# Fitting a helical minibinder to a blue copper protein

How can a pair of helices hold on to a surface made mostly of loops, where greasy side chains lie beside acids and a histidine? A binder has to cover the hydrophobic parts without stripping water from polar groups that have no other partner. That was the problem posed by our target, a blue (type 1) copper domain-containing protein from Hyphomicrobiales.

Target sequence: MRPYVLAACLTVMPLTAAYADAVEVVATPASASGEITEIAIKDMAYGPANVKVKRGTIVRWKNDDEVAHNVQLRGGPAKGWDKAQGPMLNKDESYALKFNEAGSYKYICTPHSIAMKGEVIVE

Starting binder: DYEKELERMRDTLLEAFEILVEKRREARENGGDKERAKRLVEMFEKVNKLALQVEKELNKKEPDGKIVKRLRKQFEKDKKEFEKAVQ

Modelled complex:
Amino acid sequence: MRPYVLAACLTVMPLTAAYADAVEVVATPASASGEITEIAIKDMAYGPANVKVKRGTIVRWKNDDEVAHNVQLRGGPAKGWDKAQGPMLNKDESYALKFNEAGSYKYICTPHSIAMKGEVIVE
Amino acid sequence: DYEKELERMRDTLLEAFEILVEKRREARENGGDKERAKRLVEMFEKVNKLALQVEKELNKKEPDGKIVKRLRKQFEKDKKEFEKAVQ
Repeated sequence: MRPYVLAACLTVMPLTAAYADAVEVVATPASASGEITEIAIKDMAYGPANVKVKRGTIVRWKNDDEVAHNVQLRGGPAKGWDKAQGPMLNKDESYALKFNEAGSYKYICTPHSIAMKGEVIVE
Repeated sequence: DYEKELERMRDTLLEAFEILVEKRREARENGGDKERAKRLVEMFEKVNKLALQVEKELNKKEPDGKIVKRLRKQFEKDKKEFEKAVQ
């Protein structure tokens, strides 16, 4: 008769275990799939300027202005993120971010911050 | 106060941008003056950069009122030059 030895393997994640980034840059914005919220950049404004989305939502900006614009995250869980400043978008170019962490993400257009402010609220 | 000053600058920029969008559309679609449209974009960005510098100074712990006054004066000068160029 052989005794059964059930070794309980406790998988303890270390405190420095990889956390998913609060926000991820979507590499191919135009062909992104999943839950997508669209924001137009037009008339020196974000339309809509304020959106509420669920965790995991992709937010996609498309520039409809003849002047270049971008998205720079300025607050919330993205504070201090080294990719918070997105690239300048020419007319018809898109940019997309996937929001993984709940919070308020205020943002601006980097060169046009006086006129161009927005917010993504992630729940 | 500083927030009202920044609000006035924002309104000025939005008004100027509406004109800029119109002039760029004219140049693209209706045979308008493409050189003028390009010049207006450059002038708009100069005015906008001054507004950004004012905002940056006003957000300091101890803003320098002389710097703000100088930048605001330059903003108004460049805004007037933009308005003349629209004529």

Every structure and binding effect described here was computed, not measured.

## The helix faces and the acidic edge

Round 1 changed R to L at position 36, a residue on binder helix 2 with no lasting target contact. Predicted affinity was much higher, and this design became the incumbent, the basis for further replacements. The leucine made no steady contact either, but the binder shifted: its L14 reached target I114, and its F17 left target D43 and D65 for A115 and M116. Those greasier neighbours probably suited the ring, though the contacts did not explain the shift itself.

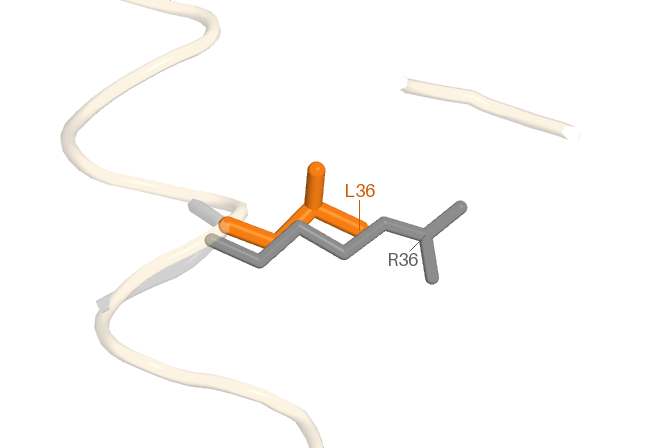
R to L at position 36, with the old binder laid onto the new pose, the old side chain gray and the new orange; target residues, blue elsewhere, are too distant to appear. Only one of the repeated predictions is pictured each time, with dashes for its possible hydrogen bonds; some don't hold up in repeat predictions, and the text doesn't count them.

Round 2 combined F to V at position 17, R to F at position 24 and N to T at position 48. The old phenylalanine touched target M44, A115 and M116; the arginine touched target M44 and paired with D65; the asparagine lay against target H112 and hydrogen-bonded to S113 and the I114 backbone. The modelled interaction got far weaker. In a shifted pose, valine and threonine met target I114, while the new ring covered target D43, M44 and V67. Packing apparently could not repay the lost polar bonds.

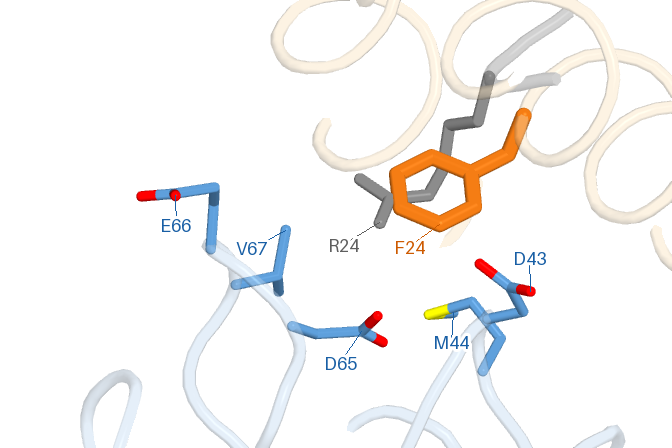
R to F at position 24, near target D43, M44, D65 and V67.

Round 3 tried R to W at position 24 and R to K at position 28, where the arginines formed salt bridges with target D65 and D43, respectively. Predicted affinity was much lower. Tryptophan spread over target D43, M44, D65 and V67, and lysine paired with both acids. However, binder R10 and L13 lost target I114, suggesting that gains at one end of helix 1 cost the other.

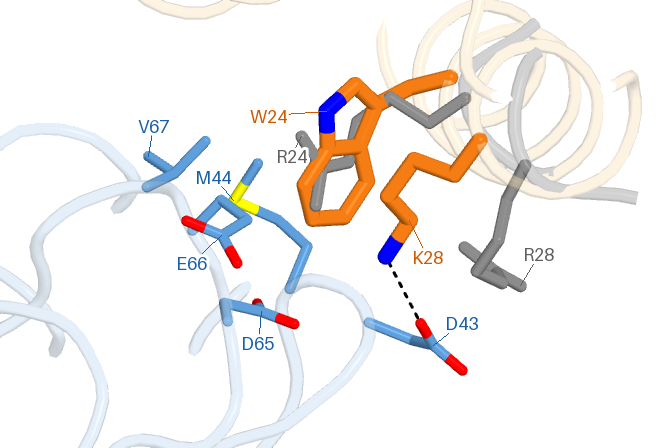
R to W at position 24 and R to K at position 28, near target D43, M44 and D65.

Round 4 made F to Y at position 44 and E to Q at position 45. The ring had rested on target H112 and I114, while the glutamate touched target P111 and hydrogen-bonded to H112. The pair was expected to hurt badly. No reliable pose emerged, so there were no contacts to explain why.

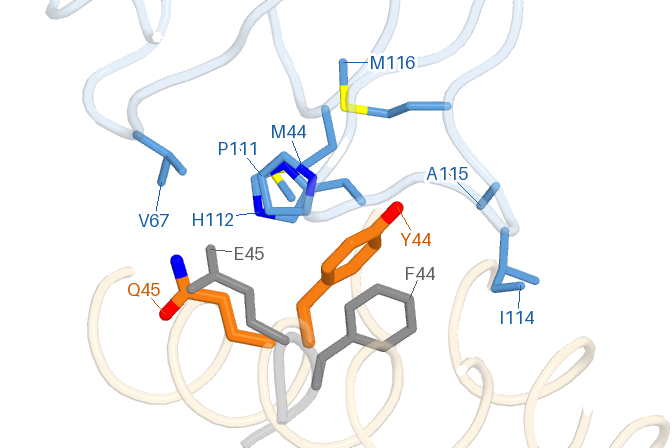
F to Y at position 44 and E to Q at position 45, near target P111, H112 and I114.

Round 5 brought L to I at position 13, R to Y at position 24 and F to W at position 44. On the target, the leucine touched I114, the arginine M44 and D65, and the phenylalanine H112 and I114. The modelled interaction became much weaker. Isoleucine lost contact, tyrosine covered target D43, M44 and V67, and tryptophan met target M44, H112 and A115. Binder R10 and L14 also lost target I114, perhaps displaced by the added bulk.

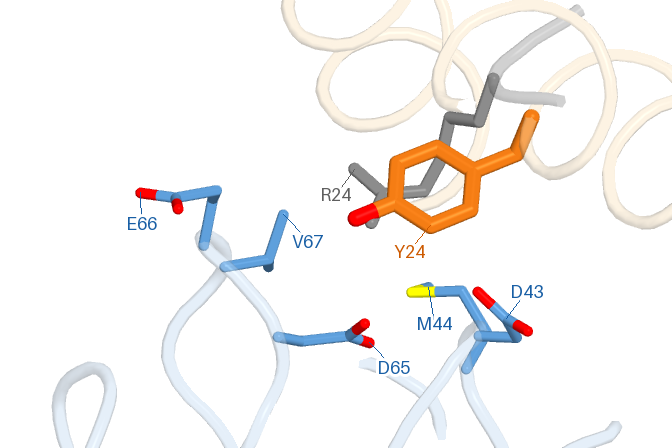
R to Y at position 24, near target D43, M44 and V67.

Round 6 changed only V to G at position 41, which had leaned on target V67. Predicted affinity came out far lower. Glycine held no contact, the pose moved, and binder R10, L13 and L14 all left target I114. Both lost packing and glycine's tendency to loosen helices may have contributed.

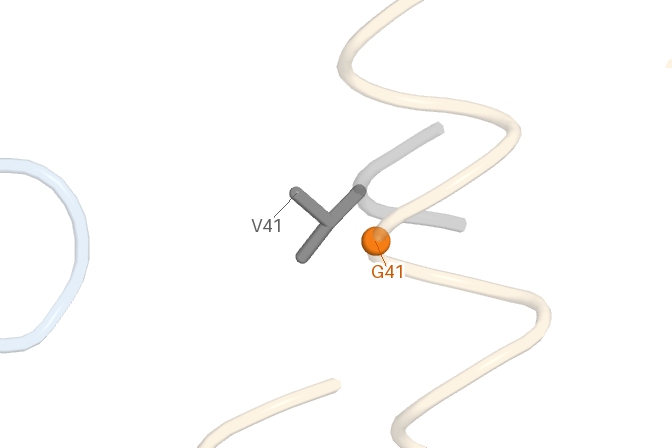
V to G at position 41, with the old binder laid onto the new pose.

Round 7 paired R to L at position 24 with L to F at position 52. The arginine engaged target M44 and D65, whereas the old leucine only grazed target T110 and S113. These replacements were expected to hurt. The new leucine met target D43, and the ring merely brushed target S113 and I114. The pose shifted, and binder R10, L13 and L14 again lost target I114, plausibly with too little in return.

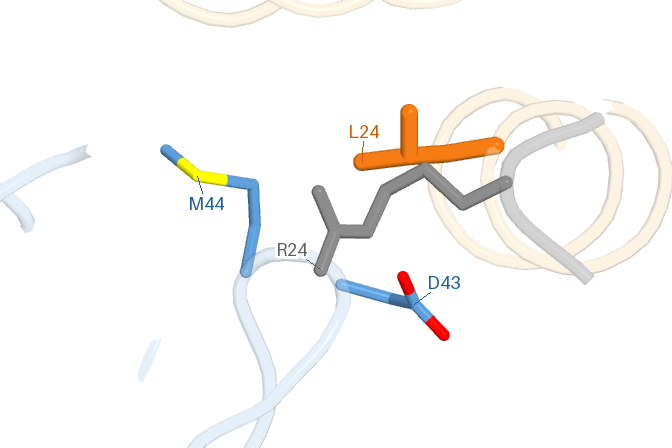
R to L at position 24, overlaid in the new pose near target D43 and M44.

## The hydrophobic loop and its surroundings

Round 8 introduced R to M at position 10, which touched target I114, and V to I at position 54, which had no steady partner. The modelled interaction got stronger, and both replacements joined the incumbent. Methionine stayed on target I114, which gained binder N48 and lost binder F44; the new isoleucine remained off the interface. An uncharged chain may have suited that greasy partner better, although neither replacement was tested alone.

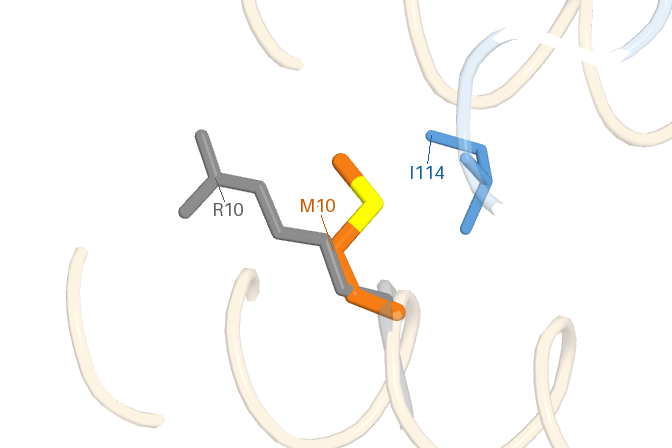
R to M at position 10, beside target I114.

Round 9 tried L to I at position 14, then against target I114 and A115, and F to M at position 44, then against target H112. Predicted affinity was much lower. Isoleucine kept only target I114, methionine turned to target M44, and binder M10 and L13 lost target I114. Similar greasiness, it seemed, did not make up for different shape.

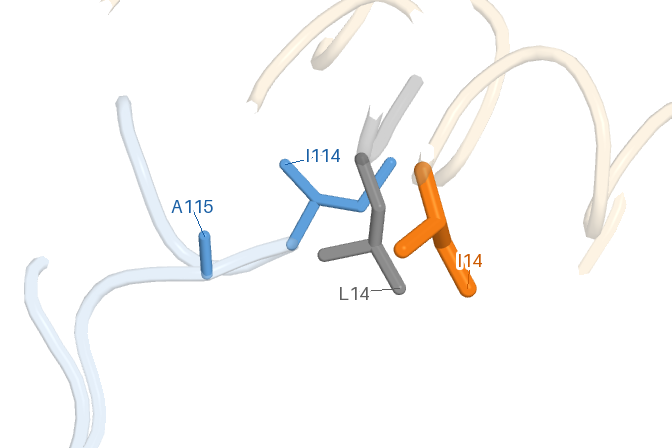
L to I at position 14, near target I114 and A115.

Round 10 altered residues without steady target contacts: D to E at position 11, A to F at position 16 and, on helix 3, R to K at position 72. The modelled interaction got far weaker. None gained a partner, yet the pose shifted and binder F17 left target A115 and M116 for D43. This partial reversal of round 1 suggested an indirect effect on how the helices sat.

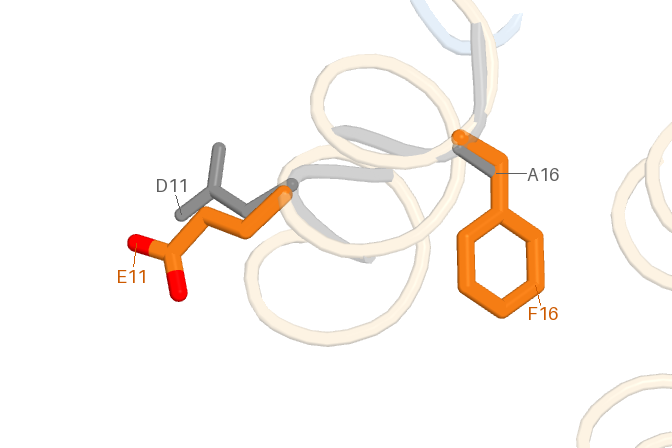
D to E at position 11 and A to F at position 16, with the old binder laid onto the new pose.

Round 11 combined Y to N at position 2, R to I at position 24 and A to V at position 37. Only the arginine had steady partners, target M44 and D65. Predicted affinity was higher, and all three entered the incumbent. In a new pose, binder I24 and R25 lay against target D43, and binder F44 gained target M44 and A115; binder N2 and V37 stayed off the interface. The new packing may have outweighed contacts lost by binder L13 and L14, but no single replacement could take the credit.

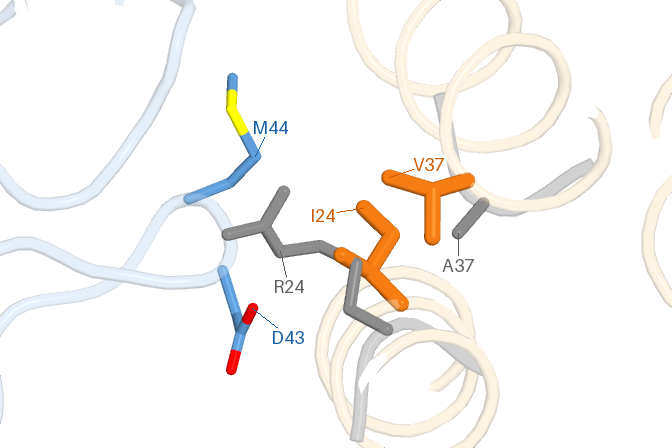
R to I at position 24 and A to V at position 37, overlaid in the new pose with target D43 and M44.

Round 12 made F to V at position 17, I to M at position 24 and L to K at position 52, whose partners were target A115, D43 and I114, respectively. The combination was expected to hurt severely. Valine touched target I114 and A115, methionine moved to target M44, and lysine hydrogen-bonded to the target T110 backbone. Likely costs included the leucine's packing and the lost bond from binder N48 to the target P111 backbone.

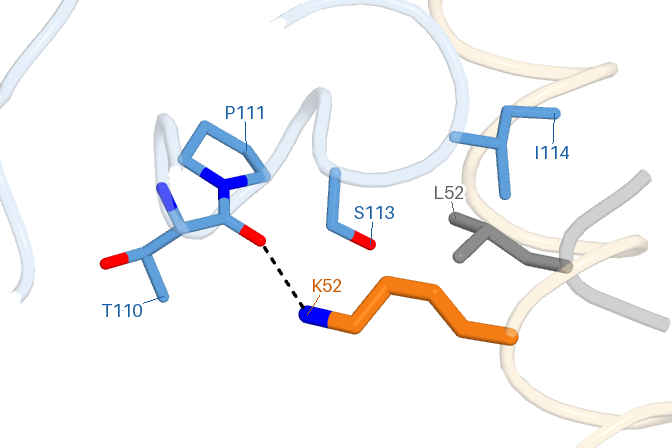
L to K at position 52, near target T110, P111, S113 and I114.

## Polar groups across the interface

Round 13 tested V to T at position 21, which rested on target M44. Predicted affinity was about the same, and the incumbent stayed. Threonine only skimmed target D43, M44 and A45, and binder F44 lost target H112. Its valine-like shape may explain the tolerance.

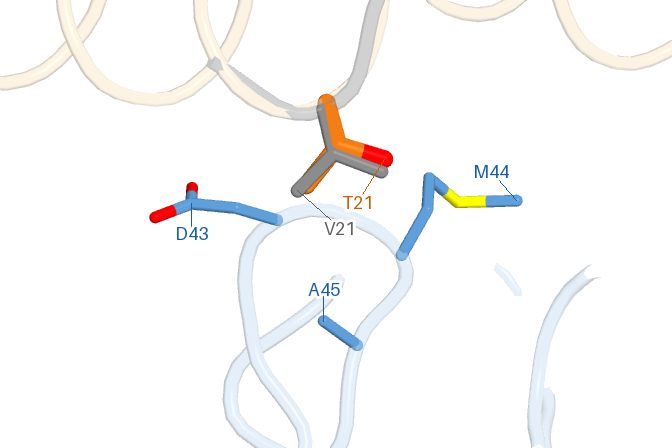
V to T at position 21, near target D43, M44 and A45.

Round 14 paired L to F at position 14, which grazed target I114, with I to E at position 24, which lay on target D43. The modelled interaction got much weaker. No dependable pose was found, so repulsion between the acids remained a guess.

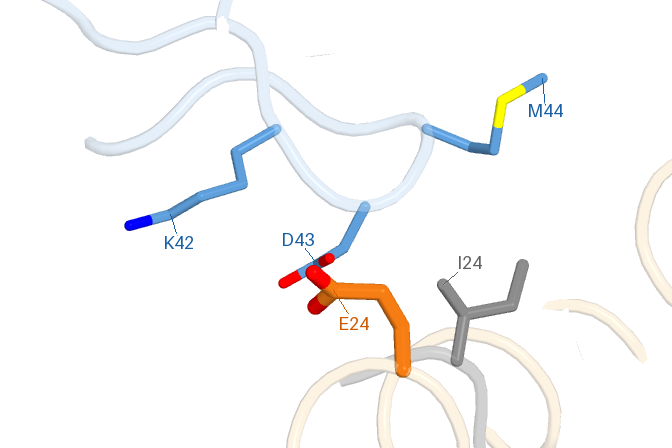
I to E at position 24, laid onto the earlier pose near target K42, D43 and M44.

Round 15 tried F to H at position 17 and N to T at position 48. The ring touched target A115, while the asparagine touched target H112 and bonded to the P111 backbone. Predicted affinity was far lower. The pose was again uncertain, but histidine is more polar and threonine shorter than what they replaced, and either difference could have mattered.

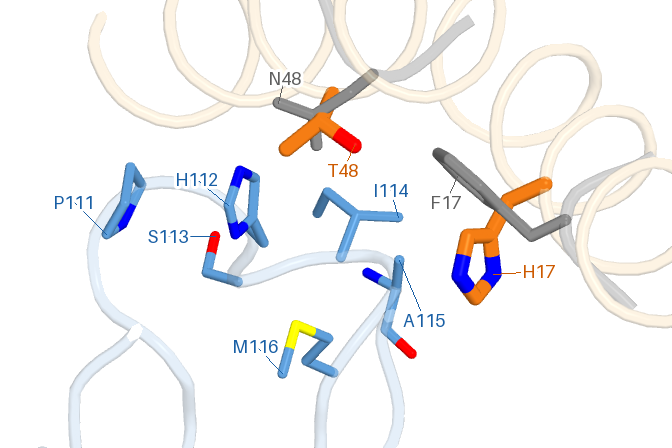
F to H at position 17 and N to T at position 48, near target P111, H112 and A115.

Round 16 changed E to N at position 55, a neighbour of target I114. The modelled interaction was essentially unchanged, and the replacement was not kept. Asparagine preserved the contact, suggesting that charge mattered little there.

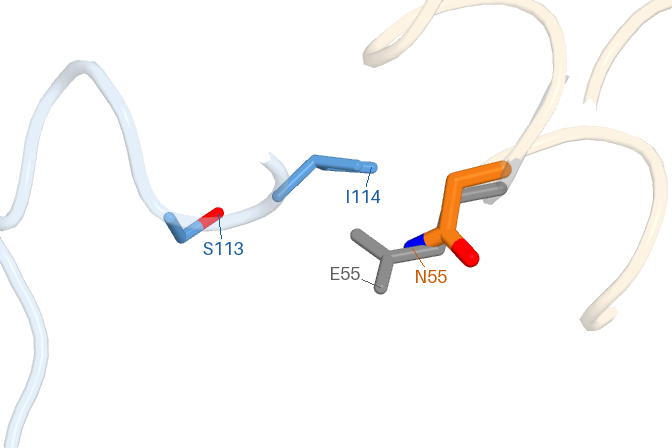
E to N at position 55, near target S113 and I114.

Round 17 brought R to Q at position 28 and E to S at position 45. The arginine paired with target D43 while lying against the like-charged K42, and the glutamate hydrogen-bonded to target H112. Together they were expected to hurt greatly. Glutamine bonded to target D43, D65 and the E66 backbone, but serine scarcely reached target H112. The new bonds apparently could not replace the charged ones.

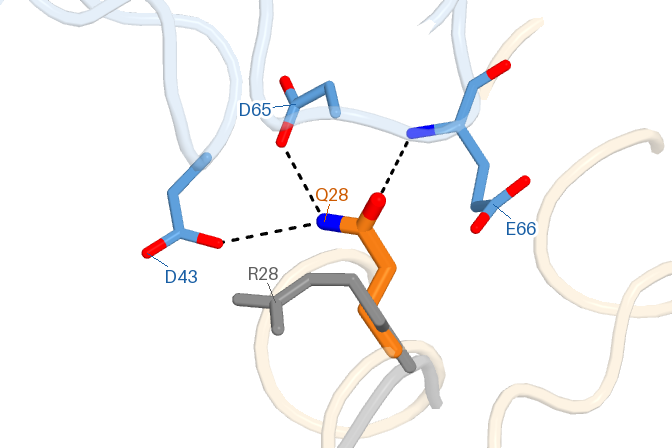
R to Q at position 28, overlaid in the new pose near target D43, D65 and E66.

Round 18 combined I to R at position 24 with L to D at position 52, previously against target D43 and I114, respectively. Predicted affinity was much lower. The binder shifted, with arginine bonding to the target E66 backbone and aspartate to target S113. Binder F17 lost target A115 and binder R28 its bridge to target D43, probably a poor exchange.

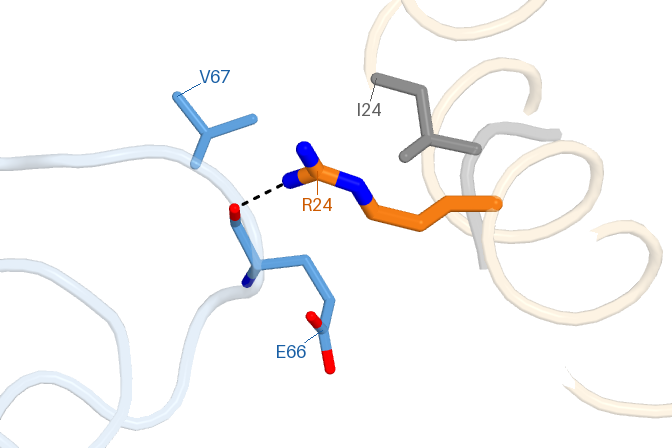
I to R at position 24, overlaid in the new pose near target E66 and V67.

## The whole interface

The best design carried the replacements from rounds 1, 8 and 11, and its predicted affinity was far higher than at the start.

Final binder: DNEKELERMMDTLLEAFEILVEKIREARENGGDKELVKRLVEMFEKVNKLALQIEKELNKKEPDGKIVKRLRKQFEKDKKEFEKAVQ

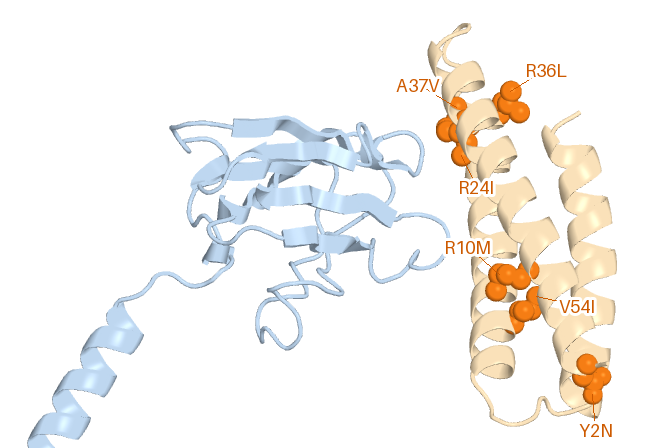
The final complex, with the target pale blue, the binder pale orange and side chains that differ from the start as orange spheres.

So what did the predictions favor? First came hydrophobic cover: binder F17 on target A115, binder F44 among target M44, H112 and A115, and binder M10 and L52 on target I114. Around these lay polar anchors: binder R28 paired with target D43, binder E45 bonded to target H112, and binder N48 bonded to the target P111 backbone. Because these positions changed only in combinations, their individual importance remained an inference.

Single replacements favored leucine over arginine at binder position 36 and valine over glycine at 41, while 21 and 55 tolerated neutral polar residues. Binder position 24 ended as isoleucine, and every combination with an aromatic there fared badly. The predictions also argued against combinations that put a charge at binder position 52, replaced either interface phenylalanine or shortened the polar anchors. Even residues away from the target called for care, since replacing them could move the whole modelled interface.